Substitutions in a nanobody designed against a Bacillota nucleotidyltransferase domain

The binder, a nanobody, covers a surface formed by an N-terminal helix, a short strand leading into a lysine-rich loop, and the C-terminal helix and strand of its target, a polymerase beta nucleotidyltransferase domain-containing protein from a Bacillota bacterium. All structures and effects on binding described here are computed, and none has been tested by experiment.

Target sequence: MNIMDLIDKNKKNIIKVAKKYNIEKVKVSALTKKGKKFKDKDIKLLISFNGENTLYDLLSFKKEINDILKRNIDVSTIESIHPDLRKHINETIEIL

Starting nanobody sequence: EVQLVESGGGLVQAGGSLRLSCVASGIDSDDFYLAWYRQPPGNERDWVATIMFKMSQVADSVKGRFTVSRDNAKNTLYLQMNSLEPEDTATYYCWDLQSEIWGQGTLVTVSS

Computed backbone of the complex, before any changes:
Amino acid sequence: MNIMDLIDKNKKNIIKVAKKYNIEKVKVSALTKKGKKFKDKDIKLLISFNGENTLYDLLSFKKEINDILKRNIDVSTIESIHPDLRKHINETIEIL
Amino acid sequence: EVQLVESGGGLVQAGGSLRLSCVASGIDSDDFYLAWYRQPPGNERDWVATIMFKMSQVADSVKGRFTVSRDNAKNTLYLQMNSLEPEDTATYYCWDLQSEIWGQGTLVTVSS
């Protein structure tokens, strides 16, 4: 099953977990280099916390999402993405 | 070897509708990661919509008026544009996220 199908089918659960961790934004991104075929590992969730957070919060959210999806999807904060990749922020899909 | 060919543009009255097509060749239906951009006369390209496989999103400025769909059998991305306004006048481009190839564009002119 395509990773995007898994994300769509589990959208409500992803939102529920995001709210548990006080996450206000969740975006789906495929921020990879030109010409490379996208794989599951090239699909990321980009998140923004509402207020302060720890690395433990990020890793715990990532673990819960990966348990839901039965995949190893990467999760990063929107604020931590490399400036060169911010040009592609419009090509994301917002689920929260 | 990715090619994107847009079509469906034209002259339309304000309040009217158009459906744009982007025919993609050289990409698999599982790698369907495309976007619509538009370039108004004398301005930079603006993002309009993205599709990642079967999930899609449109820009806030066109939400409720524009929708995106795909036809897997034809490897085609559509942009359905309703309630068109003169401000929607632009050349519309299809863009492939994976290859970063642009189509040639299709002109939409919305008259009052």

Residues are numbered sequentially along each chain, without an antibody numbering scheme. In the starting model, CDR2 lies across the target's N-terminal helix and strands, framework residues face target N90 and E91, and CDR3 runs beside the loop from target G35 to F38. All substitutions are in the binder. Each mutant is made from, and compared with, the working design, meaning the best design up to that point.

(1) F53W enlarges a CDR2 aromatic residue that rests on N2, M4 and D5 at the start of the target's N-terminal helix. Predicted binding is essentially unchanged. The tryptophan covers the same residues and adds a hydrogen bond to D5, while binder Q98 loses contact with target K37. The site appears to have room for a larger ring, but the extra hydrogen bond brings no evident gain. F53 is kept.

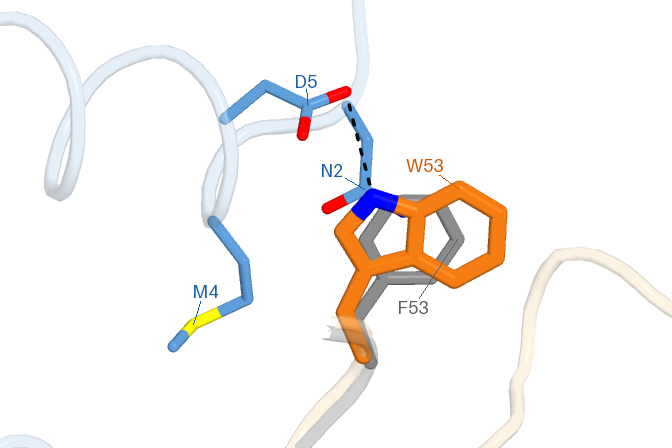
F53W beside target N2, M4 and D5, with the old side chain in gray, the new one in orange and target residues in blue. The close-ups each come from a single predicted structure, whose polar contacts are dashed; the description keeps to bonds found in a majority of the models.

(2) Y33S removes the ring of a CDR1 tyrosine that lies against target M4 and F38. The substitution is predicted to be strongly deleterious. The mutant cannot be placed on the target with confidence, so its contacts are unknown. Serine is probably too small to span these two hydrophobic side chains, one from the helix and one from the loop. The tyrosine stays.

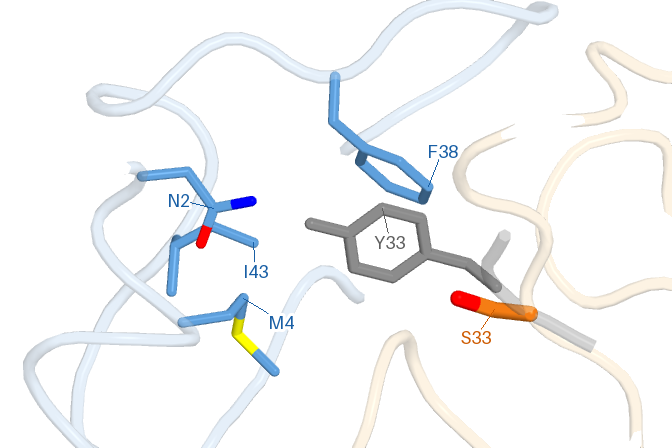
Y33S with target N2, M4, F38 and I43.

(3) M55L and Q98E are introduced together. M55, in CDR2, contacts target M4, D8 and I93, whereas Q98, in CDR3, lies along target K36, K37 and F38 and hydrogen-bonds to the backbone of G35 and F38. Predicted binding is reduced. L55 keeps the partners of the methionine, and E98 keeps the hydrogen bonds but loses contact with K36. Although a glutamate might seem suited to a lysine-rich loop, no salt bridge appears. These small differences do not explain the loss or assign it to either substitution, and neither is retained.

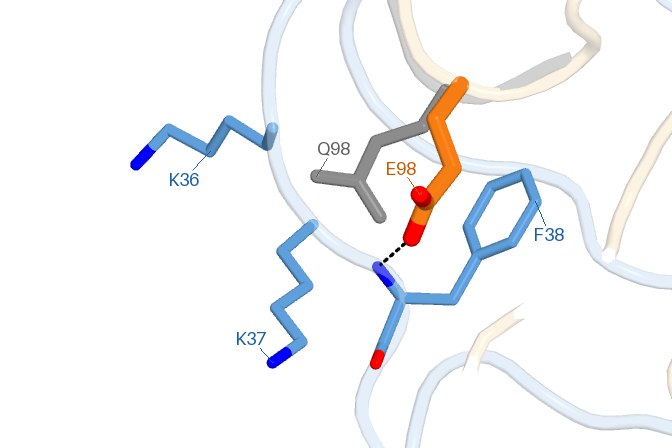
Q98E with target K36, K37 and F38.

(4) Q57L replaces a CDR2 glutamine that contacts E94 in the target's C-terminal strand and hydrogen-bonds to its backbone. This change is predicted to destabilize the complex severely, and the modeling yields no reliable binding mode. Leucine is similar in size but has no side-chain donor or acceptor, so it would probably leave a polar backbone group without a partner. The working design keeps Q57.

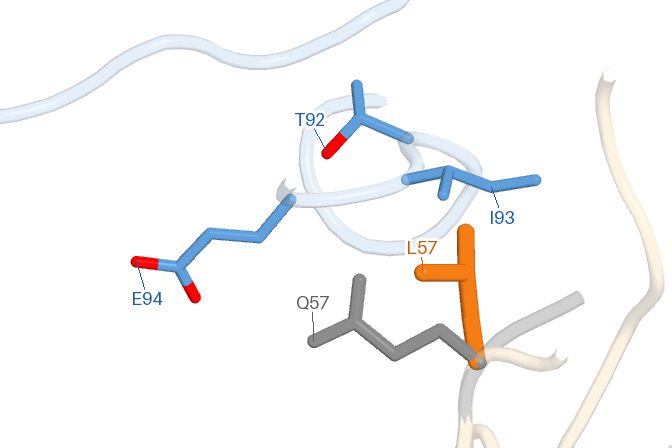
Q57L laid onto the earlier design's pose, with target T92, I93 and E94.

(5) D30S in CDR1 is combined with S56T in CDR2. Both original residues are peripheral, with D30 grazing target N2 and S56 grazing target I93. The pair is predicted to be neutral. The backbone of S30 hydrogen-bonds to N2, and T56 remains at the margin of I93. Elsewhere, binder Q57 loses its packing against target E94, and binder Q98 its contact with target K36. Small gains and losses may cancel, and the pair is not adopted.

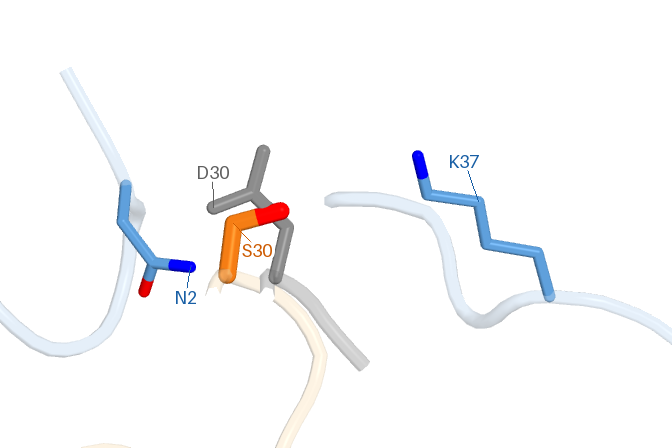
D30S with target N2 and K37.

(6) D30T alone alters the same CDR1 aspartate, whose only contact is a marginal one with target N2. Again, predicted binding is about the same. The threonine has no persistent partner on the target, and binder Q98 loses contact with target K36. Together with the preceding mutant, this suggests that the side chain at position 30 contributes little. The starting sequence remains the working design.

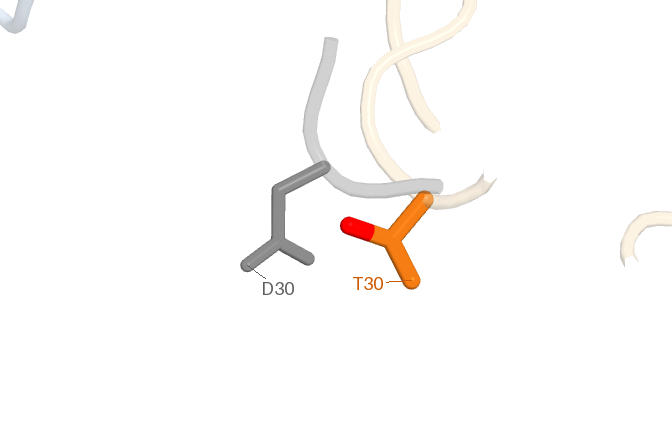
D30T, with no target residue near enough to be drawn.

(7) S99D and E100K change adjacent CDR3 residues, of which S99 only brushes target K34 and G35, and E100 only brushes target H88. Predicted binding is improved. D99 has no stable contact and K100 just reaches target A30, but the interface adjusts around them. Binder W47 gains contact with target E91 and gives up its hydrogen bond to the N90 backbone, while binder T50 gains a hydrogen bond to the E91 backbone. Binder D31 and Q98 lose contact with target K37 and K36, respectively. The benefit may be indirect, perhaps arising from a different seating of CDR3, and cannot be credited to either substitution alone. Both enter the working design.

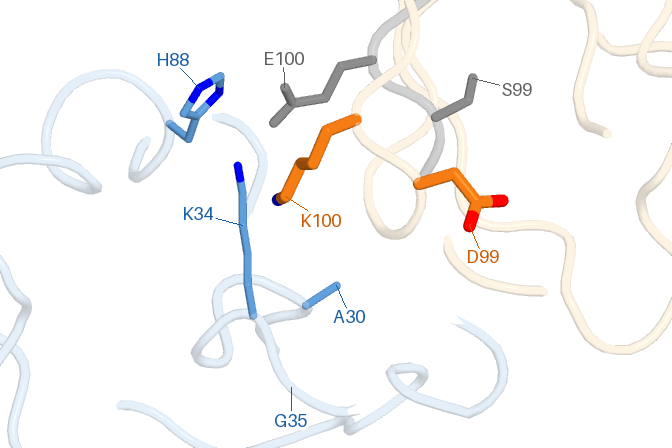
S99D and E100K with target A30, K34, G35 and H88.

(8) F53L exchanges the CDR2 ring that covers target N2, M4 and D5 for a smaller aliphatic side chain. The exchange is expected to hurt binding. Leucine still reaches N2 and M4 but no longer D5. Binder D30 loses a backbone hydrogen bond to target N2, although binder Y37 gains a hydrogen bond to target H88. Since tryptophan is tolerated here, the end of the helix seems to favor a broad aromatic face over hydrophobicity alone. F53 is retained.

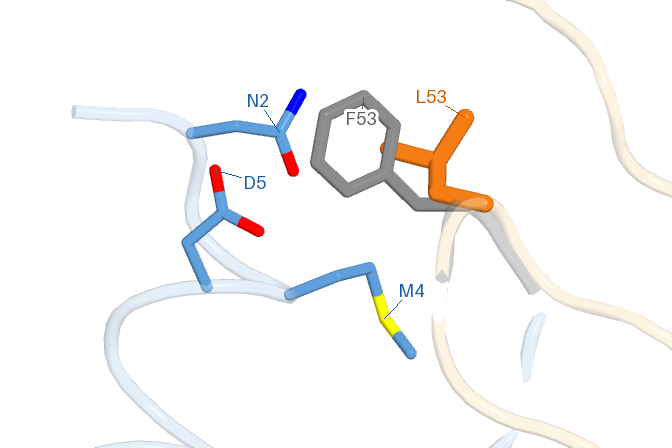
F53L with target N2, M4 and D5.

(9) M52F and M55R replace both CDR2 methionines. M52 sits among target M4, V28, S29, A30, T92 and I93, and M55 meets target M4, D8 and I93. Predicted binding is greatly reduced, and no credible arrangement of the complex emerges. A rigid ring may not fit where a flexible methionine does, and an arginine, though it could pair with D8, would bring charge close to M4 and I93. Either problem or both could be responsible. The methionines are kept.

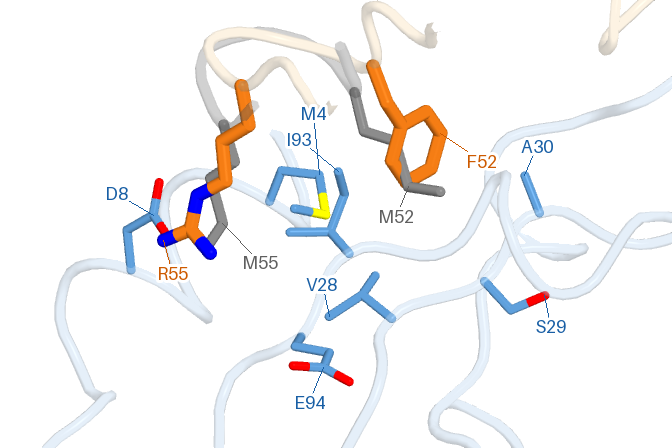
M52F and M55R with target M4, D8, V28, S29, A30, I93 and E94.

(10) Q98G removes a CDR3 side chain that, in the current working design, has left its original partners and makes only a glancing contact with target D40. The substitution is predicted to stabilize the complex. The glycine itself is just within reach of target F38. Binder Y37 gains a hydrogen bond to target H88, and binder M52 loses contact with target T92. That hydrogen bond also appears in the F53L mutant, so it is no guarantee of a gain. Plausibly, losing a little-used side chain lets CDR3 settle more easily against the target loop. Q98G is carried forward.

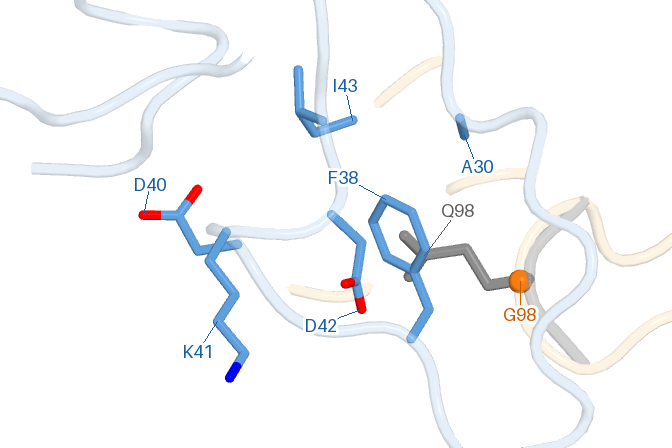
Q98G with target A30, F38, D40, K41, D42 and I43.

(11) L97K puts a positive charge in place of a CDR3 leucine that rests against target E91. The predicted effect is strongly deleterious, even though the lysine forms a salt bridge with E91 and contacts target L31. Binder Y33 loses target M4 and I43 while gaining A30, binder Y37 loses its hydrogen bond to target H88, and binder D31 regains target K37. The likely explanation is that accommodating the charge disturbs the hydrophobic packing around Y33, at a cost the salt bridge cannot repay. L97 stays.

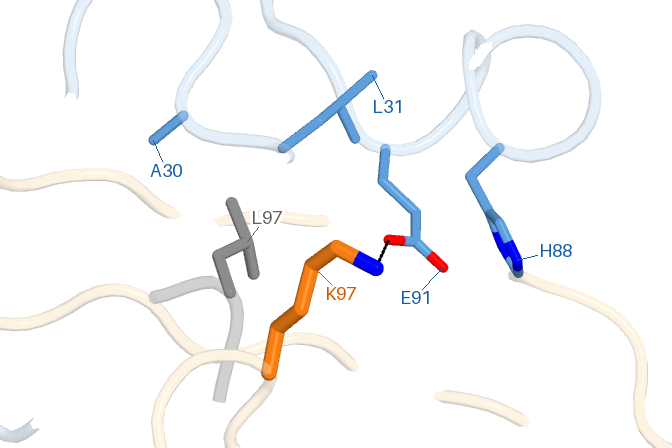
L97K with target A30, L31, H88 and E91.

(12) D31Y in CDR1 is paired with M55S in CDR2. D31 lies at the fringe of target K37 and F38, while M55 is packed against target M4, D8 and I93. Together they are expected to hurt binding. The tyrosine settles against F38, but the serine holds no consistent contact, and the nanobody shifts on the target. Loss of the methionine's packing may outweigh anything the new ring offers, although this mutant does not separate the two effects. The working design is left as it is.

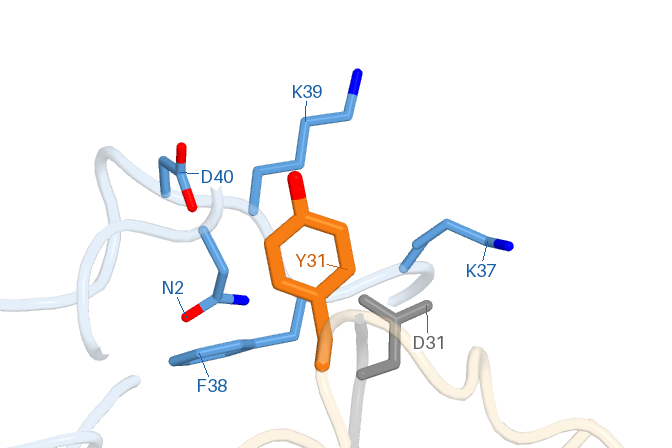
D31Y with target N2, K37, F38, K39 and D40.

(13) T50D and F53K introduce opposite charges into CDR2. T50 hydrogen-bonds to the backbone of target E91 and contacts E91 and I93, and F53 covers target N2, M4 and D5. A severe destabilization of the complex is predicted, with no dependable model of the bound state. An aspartate could be repelled by E91, and a lysine lacks the aromatic face that the earlier substitutions at position 53 point to. Their separate contributions are unknown, and both are discarded.

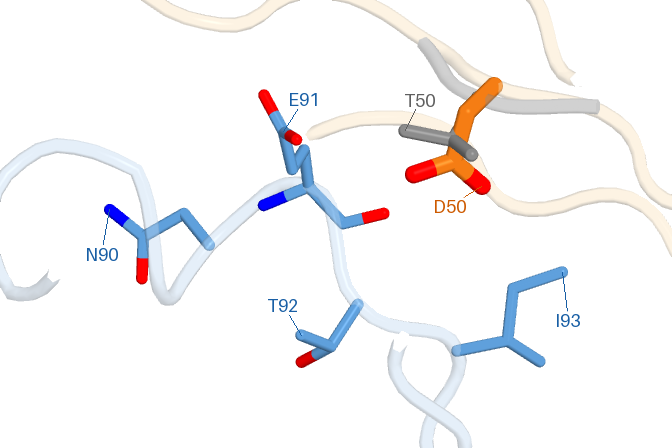
T50D laid onto the earlier design's pose, with target N90, E91, T92 and I93.

(14) T50Y alone places a large ring at the same CDR2 position, where threonine meets target I93 and the side chain and backbone of target E91. Predicted binding is sharply reduced, and the position of the nanobody again becomes uncertain. Tyrosine retains a hydroxyl but carries it much farther from the main chain, so it probably crowds the site and cannot reproduce the hydrogen bond. T50 is kept.

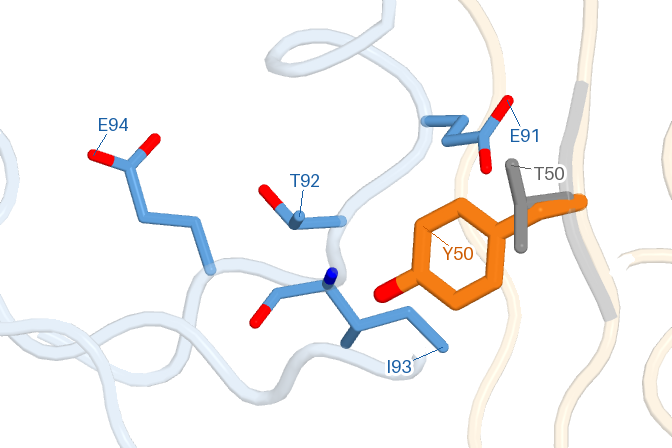
T50Y laid onto the earlier design's pose, with target E91, T92, I93 and E94.

(15) D31Y is now combined with S56T. The CDR1 aspartate is only loosely in touch with target K37 and F38, as is the CDR2 serine with target I93. This combination is predicted to be beneficial. Y31 lies against target F38 and K39 and hydrogen-bonds to both the backbone and the side chain of target D40, while T56 remains peripheral. Binder K100 gains contact with target K34 and G35, and binder M52 loses target S29. The contacts suggest that the tyrosine, whose ring can pack while its hydroxyl bonds, is the main contributor, but neither substitution is tested alone. Both join the working design.

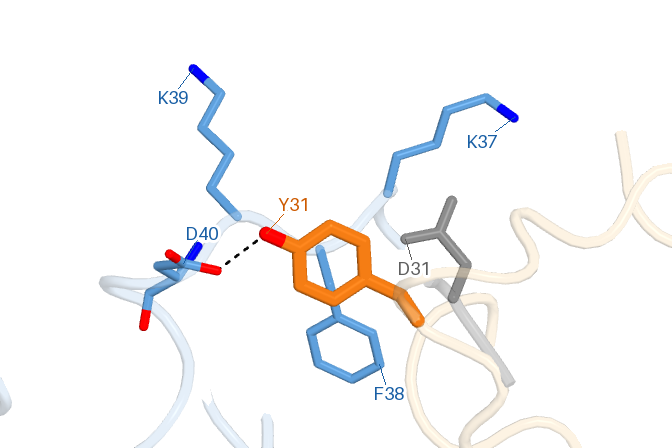
D31Y with target K37, F38, K39 and D40.

(16) F53T removes the CDR2 ring from target N2, M4 and D5, and G98F adds a ring in CDR3, where the glycine now makes a main-chain hydrogen bond with target K36. Predicted binding is greatly reduced. T53 scarcely reaches the helix. F98 contacts target F38 and K39, but binder Y31 loses F38, and binder K100 loses target K34 and G35. The new phenylalanine may compete with Y31 for the same surface while the threonine leaves the helix uncovered, so both could contribute. Neither is retained.

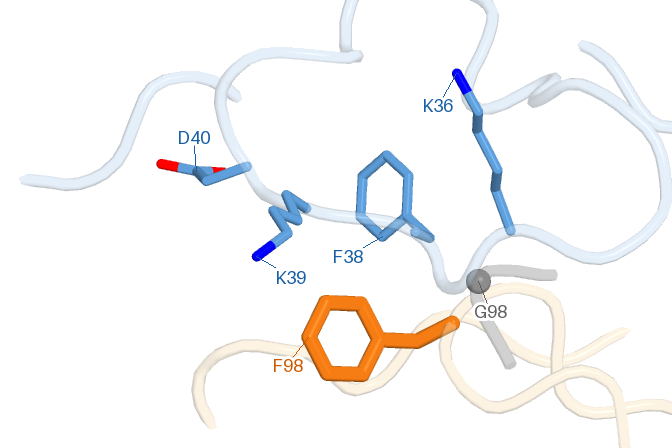
G98F with target K36, F38, K39 and D40.

The best design overall is mutant 15, which carries D31Y, S56T, Q98G, S99D and E100K. Its interface is modeled with confidence, and its predicted binding is greatly improved over that of the starting nanobody.

Final nanobody sequence: EVQLVESGGGLVQAGGSLRLSCVASGIDSDYFYLAWYRQPPGNERDWVATIMFKMTQVADSVKGRFTVSRDNAKNTLYLQMNSLEPEDTATYYCWDLGDKIWGQGTLVTVSS

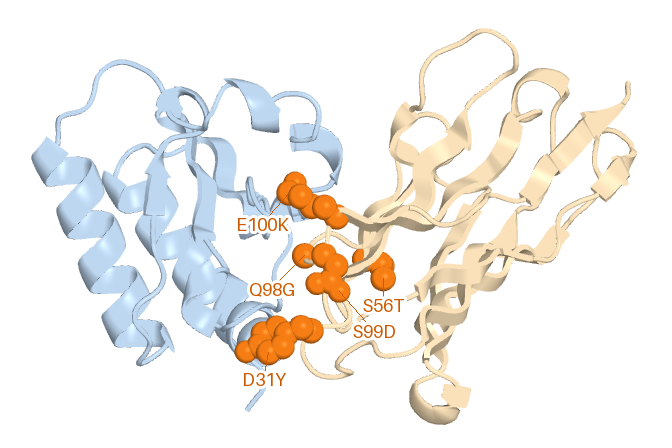
The final complex, with the target in pale blue, the binder in pale orange and the side chains that differ from the start as orange spheres.

The predictions favor a binder that preserves hydrophobic packing on target M4, A30, F38 and I93. Binder Y33 spans the helix and loop, position 53 prefers an aromatic ring, and position 97 does better with leucine than with lysine. Methionines at 52 and 55 fill the space between M4 and I93, although they are varied only alongside other substitutions. The target's C-terminal segment calls for polar partners of the right length: a small threonine at binder position 50 for the E91 backbone, a glutamine at 57 for the E94 backbone, and binder Y37 and W95 hydrogen-bonding to E91.

The predicted gains come from the side facing the lysine-rich loop, where the favored arrangement has binder Y31 reaching target F38 to D40, glycine at 98 and, introduced together with D99, a lysine at 100 lying along target T32 to G35. Binder position 30 appears tolerant of small polar residues. The models argue against shrinking the aromatic residues at 33 and 53, adding bulk at 50, removing the polar group at 57, or putting charge into the packed center, even where a salt bridge can form.